Designing a nanobody against ClpS

The target is the ATP-dependent Clp protease adapter protein ClpS from Rhizobiaceae: MAGDTTLTPKTTTKPKLERPKLYKVMLVNDDYTPREFVTMVLKAVFRMSEDTGRRVMMTAHQMGVAVVVVCTKDIAETKATEAIDLAKEAGFPLMFTTEPEE

The starting nanobody, numbered sequentially rather than by an antibody scheme: EVQLVESGGGLVQAGGSLRLSCAASGRTSSIDYMGWFRQAPGKERTFVARIKWKRGRTYYADSVKGRFTISRDNAKNTVYLQMNSLKPEDTAIYYCAALVLGSGGYGELYWGQGTQVTVSS

All structures and binding effects here are computed predictions, not measurements.

Design 1. What do G35A, L101M and L109R do to the starting nanobody, our first template? G35 in CDR1 grazes target M63, while in CDR3, L101 rests on target V67 and L109 on target T59 and Q62. Result: The design is predicted to bind worse, and the template stays. The model finds no reliable pose, so the cause is unclear, though a charged arginine may fit poorly where leucine packs.

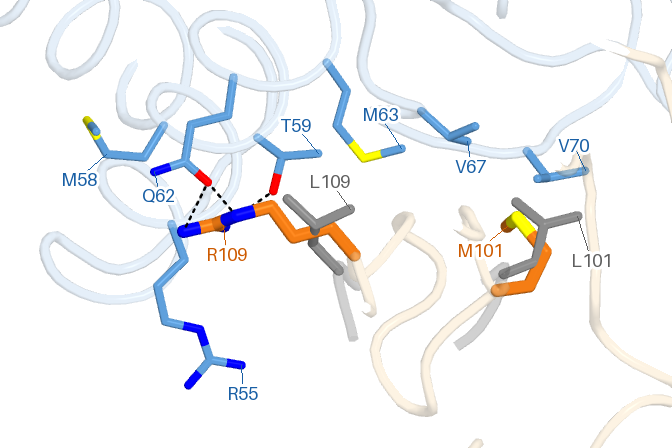
L109R and L101M near target T59, Q62 and V67, with old side chains in gray, new ones in orange and target residues in blue. Each close-up shows one of several predicted models, with close polar atoms joined by dashes; the description keeps to bonds found in a majority of the models.

Design 2. What if G35A comes with L99F and Y106E instead? In CDR3, L99 lightly contacts a patch including target M63, V65 and V67, and Y106 lies against target T52, V56 and V68. Result: The calculation strongly disfavors the trio and cannot place it with confidence. Glutamate would bring charge to a largely nonpolar surface, and phenylalanine may be too bulky at 99.

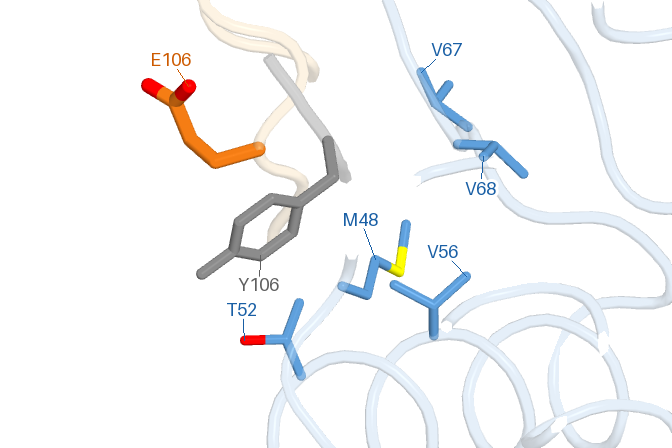
Y106E beside target T52, V56 and V68.

Design 3. How do R55S, L99Y and L109R fare? The binder's R55, in CDR2, just reaches target E102, while both leucines sit by the target helix carrying T59. Result: This design is far less likely to bind, by the model. Its pose is uncertain, but larger, more polar side chains may not fit the spaces the leucines occupy.

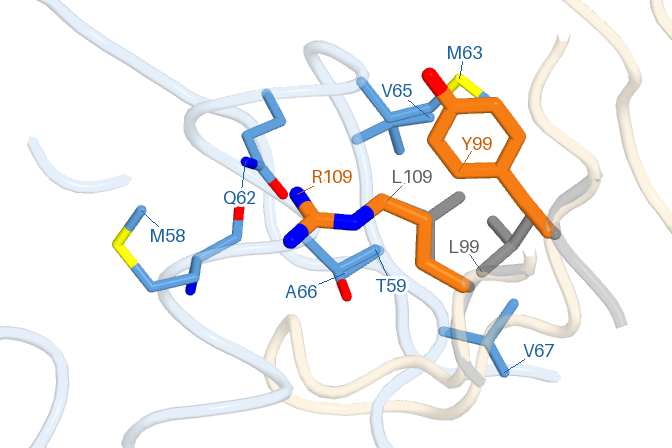
L109R and L99Y, laid onto the template's pose, near target T59, Q62, M63 and V67.

Design 4. What happens with A98I, L101T and Y106P, all in CDR3? A98 skims target M63, L101 leans on target V67, and Y106 covers target T52, V56 and V68. Result: The modelled interaction gets much stronger, and this becomes the template. P106 nestles against target M48 and V56, T101 lightly meets target K24, V67, V70 and E101, and I98 still only skims M63. Elsewhere, binder D32 and L99 gain packing against target V67, and binder K54 against target E102. Proline may stiffen the loop while offering a compact nonpolar surface, and threonine may suit a partly charged neighborhood, but no substitution can be credited alone.

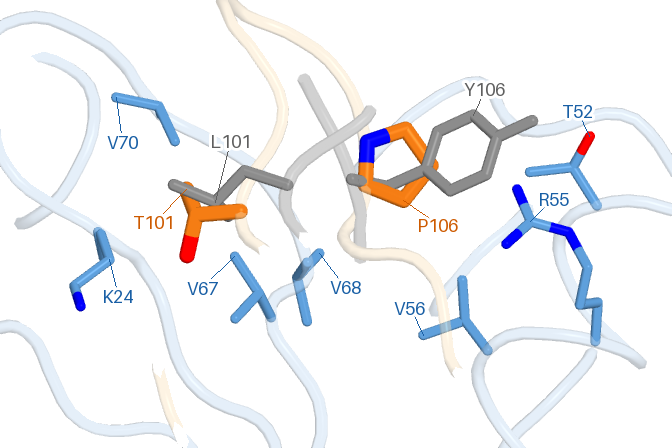
Y106P and L101T among target K24, T52, V56 and V67.

Design 5. Do the leucines of D32L and T101L suit the new template? D32 in CDR1 forms a salt bridge with target K24 and contacts V67, though it lies near the target's like-charged E99. T101 also borders target K24. Result: The pair is computed to be highly unfavorable, with no dependable pose. Losing the salt bridge plausibly costs more than relieving the repulsion gains.

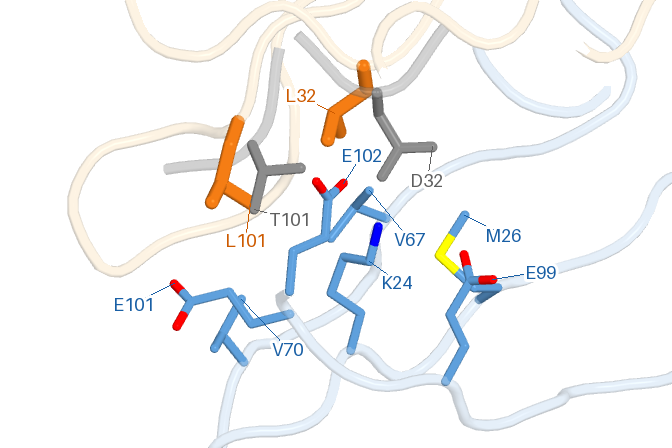
D32L and T101L around target K24, V67 and E99.

Design 6. What about S103L and G104R in CDR3? S103 has no lasting contact with ClpS, and G104 brushes target V69 and V70. Result: Predicted binding is about the same, and the template is kept. L103 grazes target V70, R104 keeps glycine's faint contacts, and binder K54 loses a hydrogen bond to the backbone of target E102. This stretch probably tolerates large side chains because it lies at the edge of the interface.

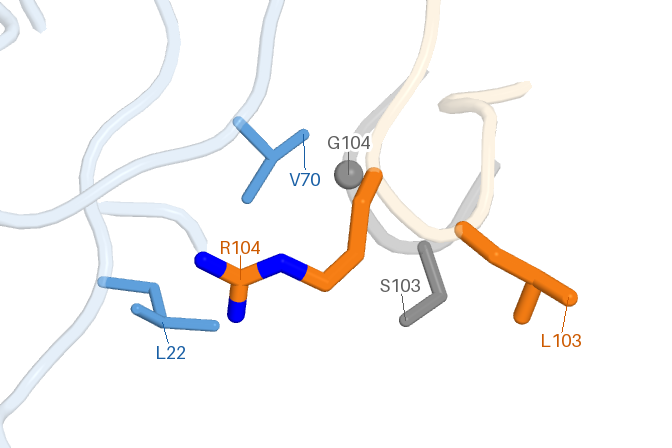
G104R and S103L near target L22 and V70.

Design 7. How does the interface respond to R50F and G102F? R50 in CDR2 hydrogen-bonds to the backbone of target M63 and lies along M63 and G64. G102 in CDR3 just meets target V70. Result: The design is predicted to bind much worse. No trustworthy pose emerges, but a phenylalanine side chain cannot donate that hydrogen bond, a likely part of the cost.

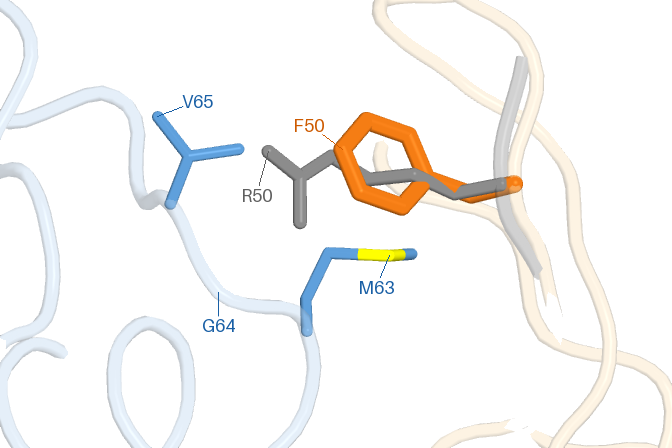
R50F, overlaid on the template's pose, beside target M63, G64 and V65.

Design 8. What comes of T101M and G105Y? T101 sits loosely among target K24, V67, V70 and E101, and G105 in CDR3 skims target V68 and V69. Result: Both together are strongly disfavored by the calculation, which leaves the pose unresolved. The added bulk may crowd the target strand, or the loop may need glycine's flexibility.

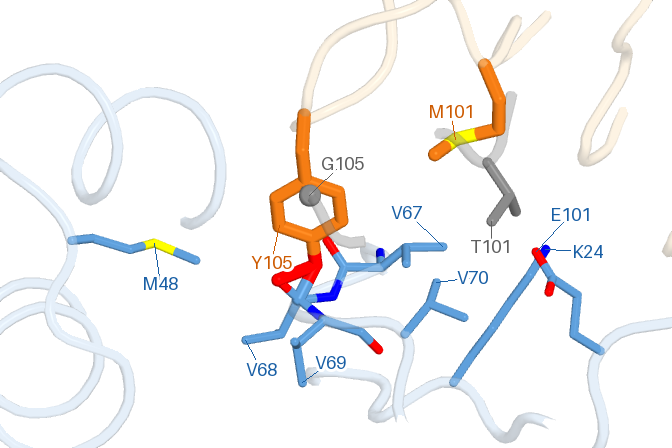
G105Y and T101M with target K24, V67, V68 and V69.

Design 9. Where do R50E and L99N lead? R50 bonds to the backbone of target M63, and L99 now packs against target M63, V65 and V67. Result: By the model, binding becomes far less likely, and no pose is convincing. Glutamate cannot donate a hydrogen bond to a backbone carbonyl, and asparagine puts a polar group on a greasy patch, so either could be responsible.

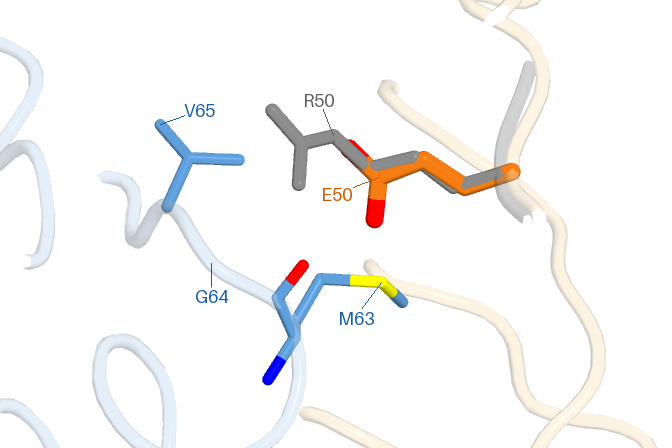
R50E, placed on the template's pose, next to target M63, G64 and V65.

Design 10. What is the effect of T101V and P106L? The first trades a hydroxyl near target K24 and E101 for a methyl, and the second replaces the ring resting on target M48 and V56. Result: The modelled interaction gets much weaker. V101 packs against target V67 and L106 against target T52 and V56, but position 106 no longer packs against M48, and binder L99 loses its hold on V67. Loop shape may matter more here than added hydrophobicity.

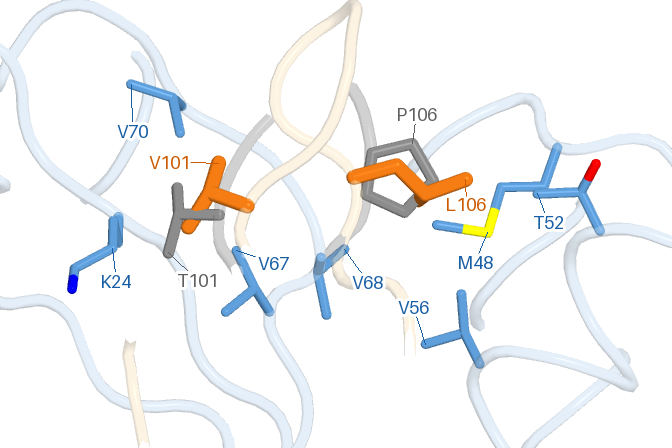
P106L and T101V among target M48, T52, V56 and V67.

Design 11. How do R50L and T101S compare with the template? R50 supplies the hydrogen bond to target M63, and T101 makes light contacts around target K24 and V67. Result: This combination is computed to be very unfavorable and cannot be placed reliably. Leucine gives up the hydrogen bond, which may be explanation enough, so serine's own effect remains unknown.

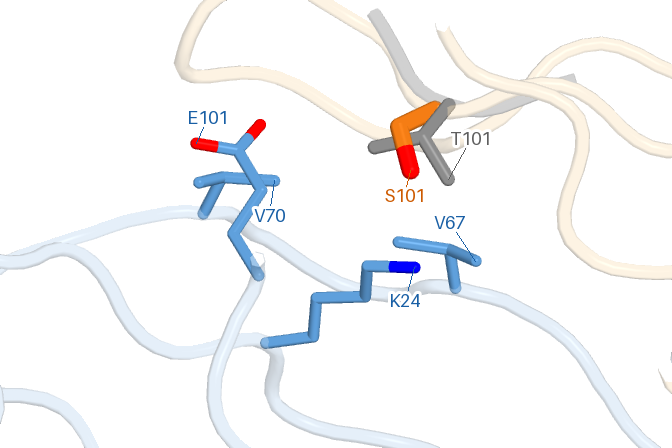
T101S near target K24, V67, V70 and E101.

Design 12. What if K52S accompanies T101L? K52 in CDR2 forms a salt bridge with target E99 while lying near the target's positive K24, which T101 also borders. Result: Much worse binding is predicted, without a settled pose. Serine removes the charge pair, and leucine may undo part of the gain from design 4.

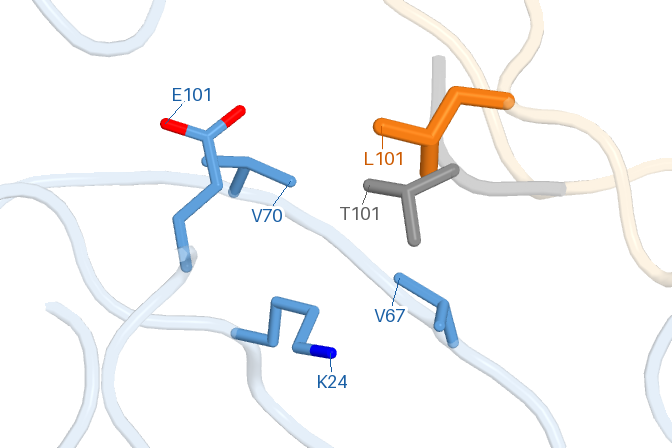
T101L beside target K24, V67, V70 and E101.

Design 13. What do Y33L, R55K and G105D bring? Y33 in CDR1 lies on target M63 and V65, binder R55 has no stable contact in this template, and G105 brushes target V68 and V69. Result: The calculation heavily disfavors them. L33 keeps target M63 but loses V65, while K55 and D105 match their predecessors' contacts. Binder A97 and T101 gain packing on target M63 and V67 respectively, and binder K54 loses its hydrogen bond to target E102. The missing aromatic ring, or a charge beside valines, may explain the drop.

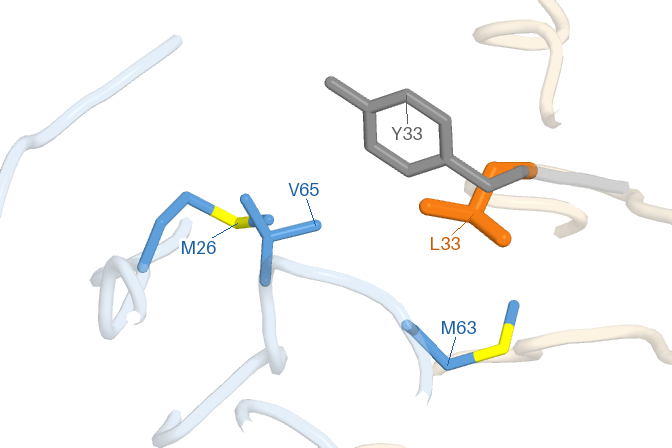
Y33L with target M26, M63 and V65.

Design 14. How does D32L fare alongside P106F? D32 pairs with target K24, and P106 sits against target M48 and V56. Result: The model rates this design far less likely to bind and offers no firm pose. It gives up both a salt bridge and proline's backbone constraint, and either loss could matter.

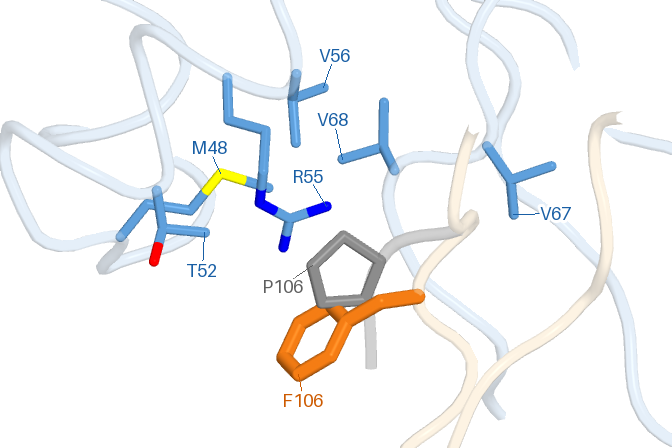
P106F, superimposed on the template's pose, near target M48, T52 and V56.

Design 15. What follows from two positive charges in CDR3, G102K and G104R? Both glycines graze target V70, and G104 also reaches V69. Result: The design is predicted to bind better and becomes the template. K102 only brushes target V70 and R104 has no persistent contact, but binder T101 now packs against target K24, and P106 against target T52. The new side chains' contacts do not explain the gain, which may come from a shift in the loop.

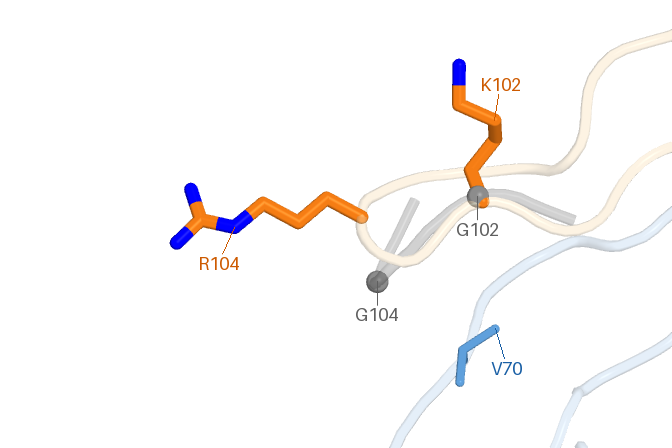
G102K and G104R near target V70.

Design 16. What happens with R50F, K102L and G107F? R50 bonds to target M63, K102 skims target V70, and G107 in CDR3 makes a backbone-to-backbone hydrogen bond with target V67. Result: The modelled interaction becomes far weaker, and the pose is uncertain. Besides the bond forfeited at 50, a bulky ring at 107 could push the two backbones apart.

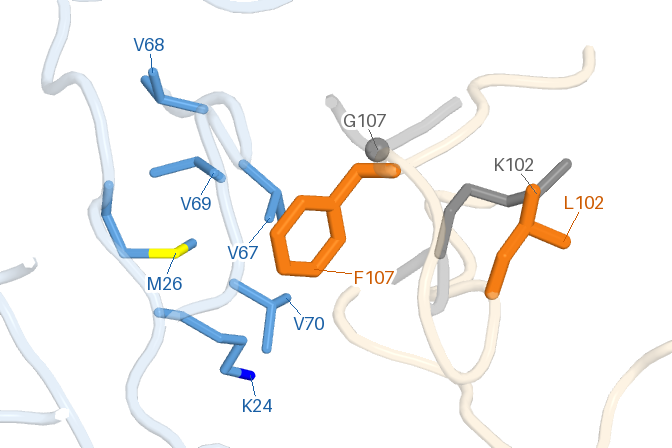
G107F and K102L, laid onto the template's pose, along target V67, V68, V69 and V70.

Design 17. What about the conservative pair Y33F and R50K? Y33 covers target M63 and V65, and R50 both bonds to the M63 backbone and rests on target M63 and G64. Result: The pair is favored by the calculation and carried forward. F33 keeps tyrosine's contacts, and K50 keeps the hydrogen bond without arginine's packing. This suggests that the ring and a positive donor are what count, though the contacts do not show why the pair improves on the template.

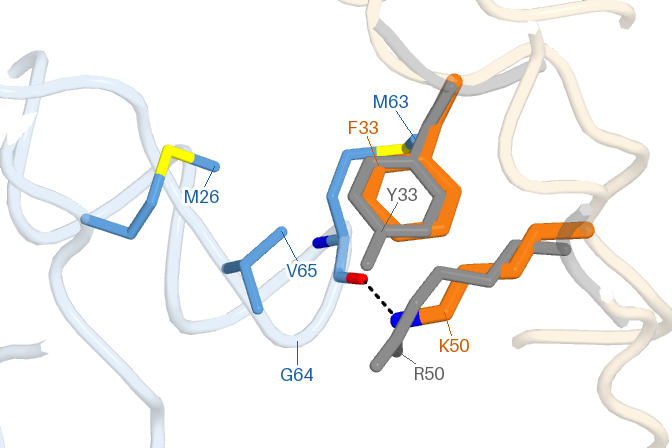
R50K and Y33F beside target M26, M63, G64 and V65.

The best design overall is design 17, which carries Y33F, R50K, A98I, L101T, G102K, G104R and Y106P. It has a confidently modelled interface and is predicted to bind far better than the start.

Its sequence: EVQLVESGGGLVQAGGSLRLSCAASGRTSSIDFMGWFRQAPGKERTFVAKIKWKRGRTYYADSVKGRFTISRDNAKNTVYLQMNSLKPEDTAIYYCAILVTKSRGPGELYWGQGTQVTVSS

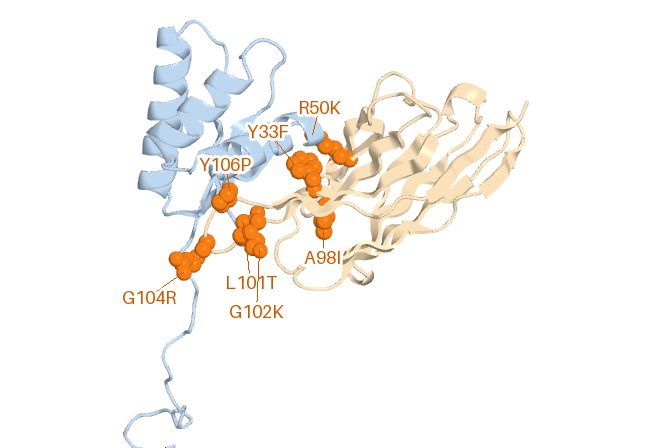
The final complex, with ClpS in pale blue, the nanobody in pale orange and side chains that differ from the start as orange spheres.

The predictions favor a binder that covers the nonpolar surface of ClpS with closely fitting side chains. An aromatic ring at 33 and leucine at 99 meet target M63 and V65, while binder F37, L109 and W111 gather around target Q62. Proline at 106 lies on target M48, T52, V56 and V68, and glycine at 107 hydrogen-bonds through its backbone to target V67 and R55.

Around that core, the predictions favor polar partners: lysine or arginine at 50 for the target's M63 backbone, threonine at 101 beside target K24, and salt bridges from binder D32, K52 and R55 to target K24, E99 and E102 respectively. Positive side chains are accepted at the peripheral positions 102 and 104.

The disfavored designs suggest avoiding loss of charge at binder positions 32, 50 and 52, aromatic or polar residues at 99, and replacement of T101, G105, P106 or G107. Since every substitution comes with others, these preferences are inferred from combinations.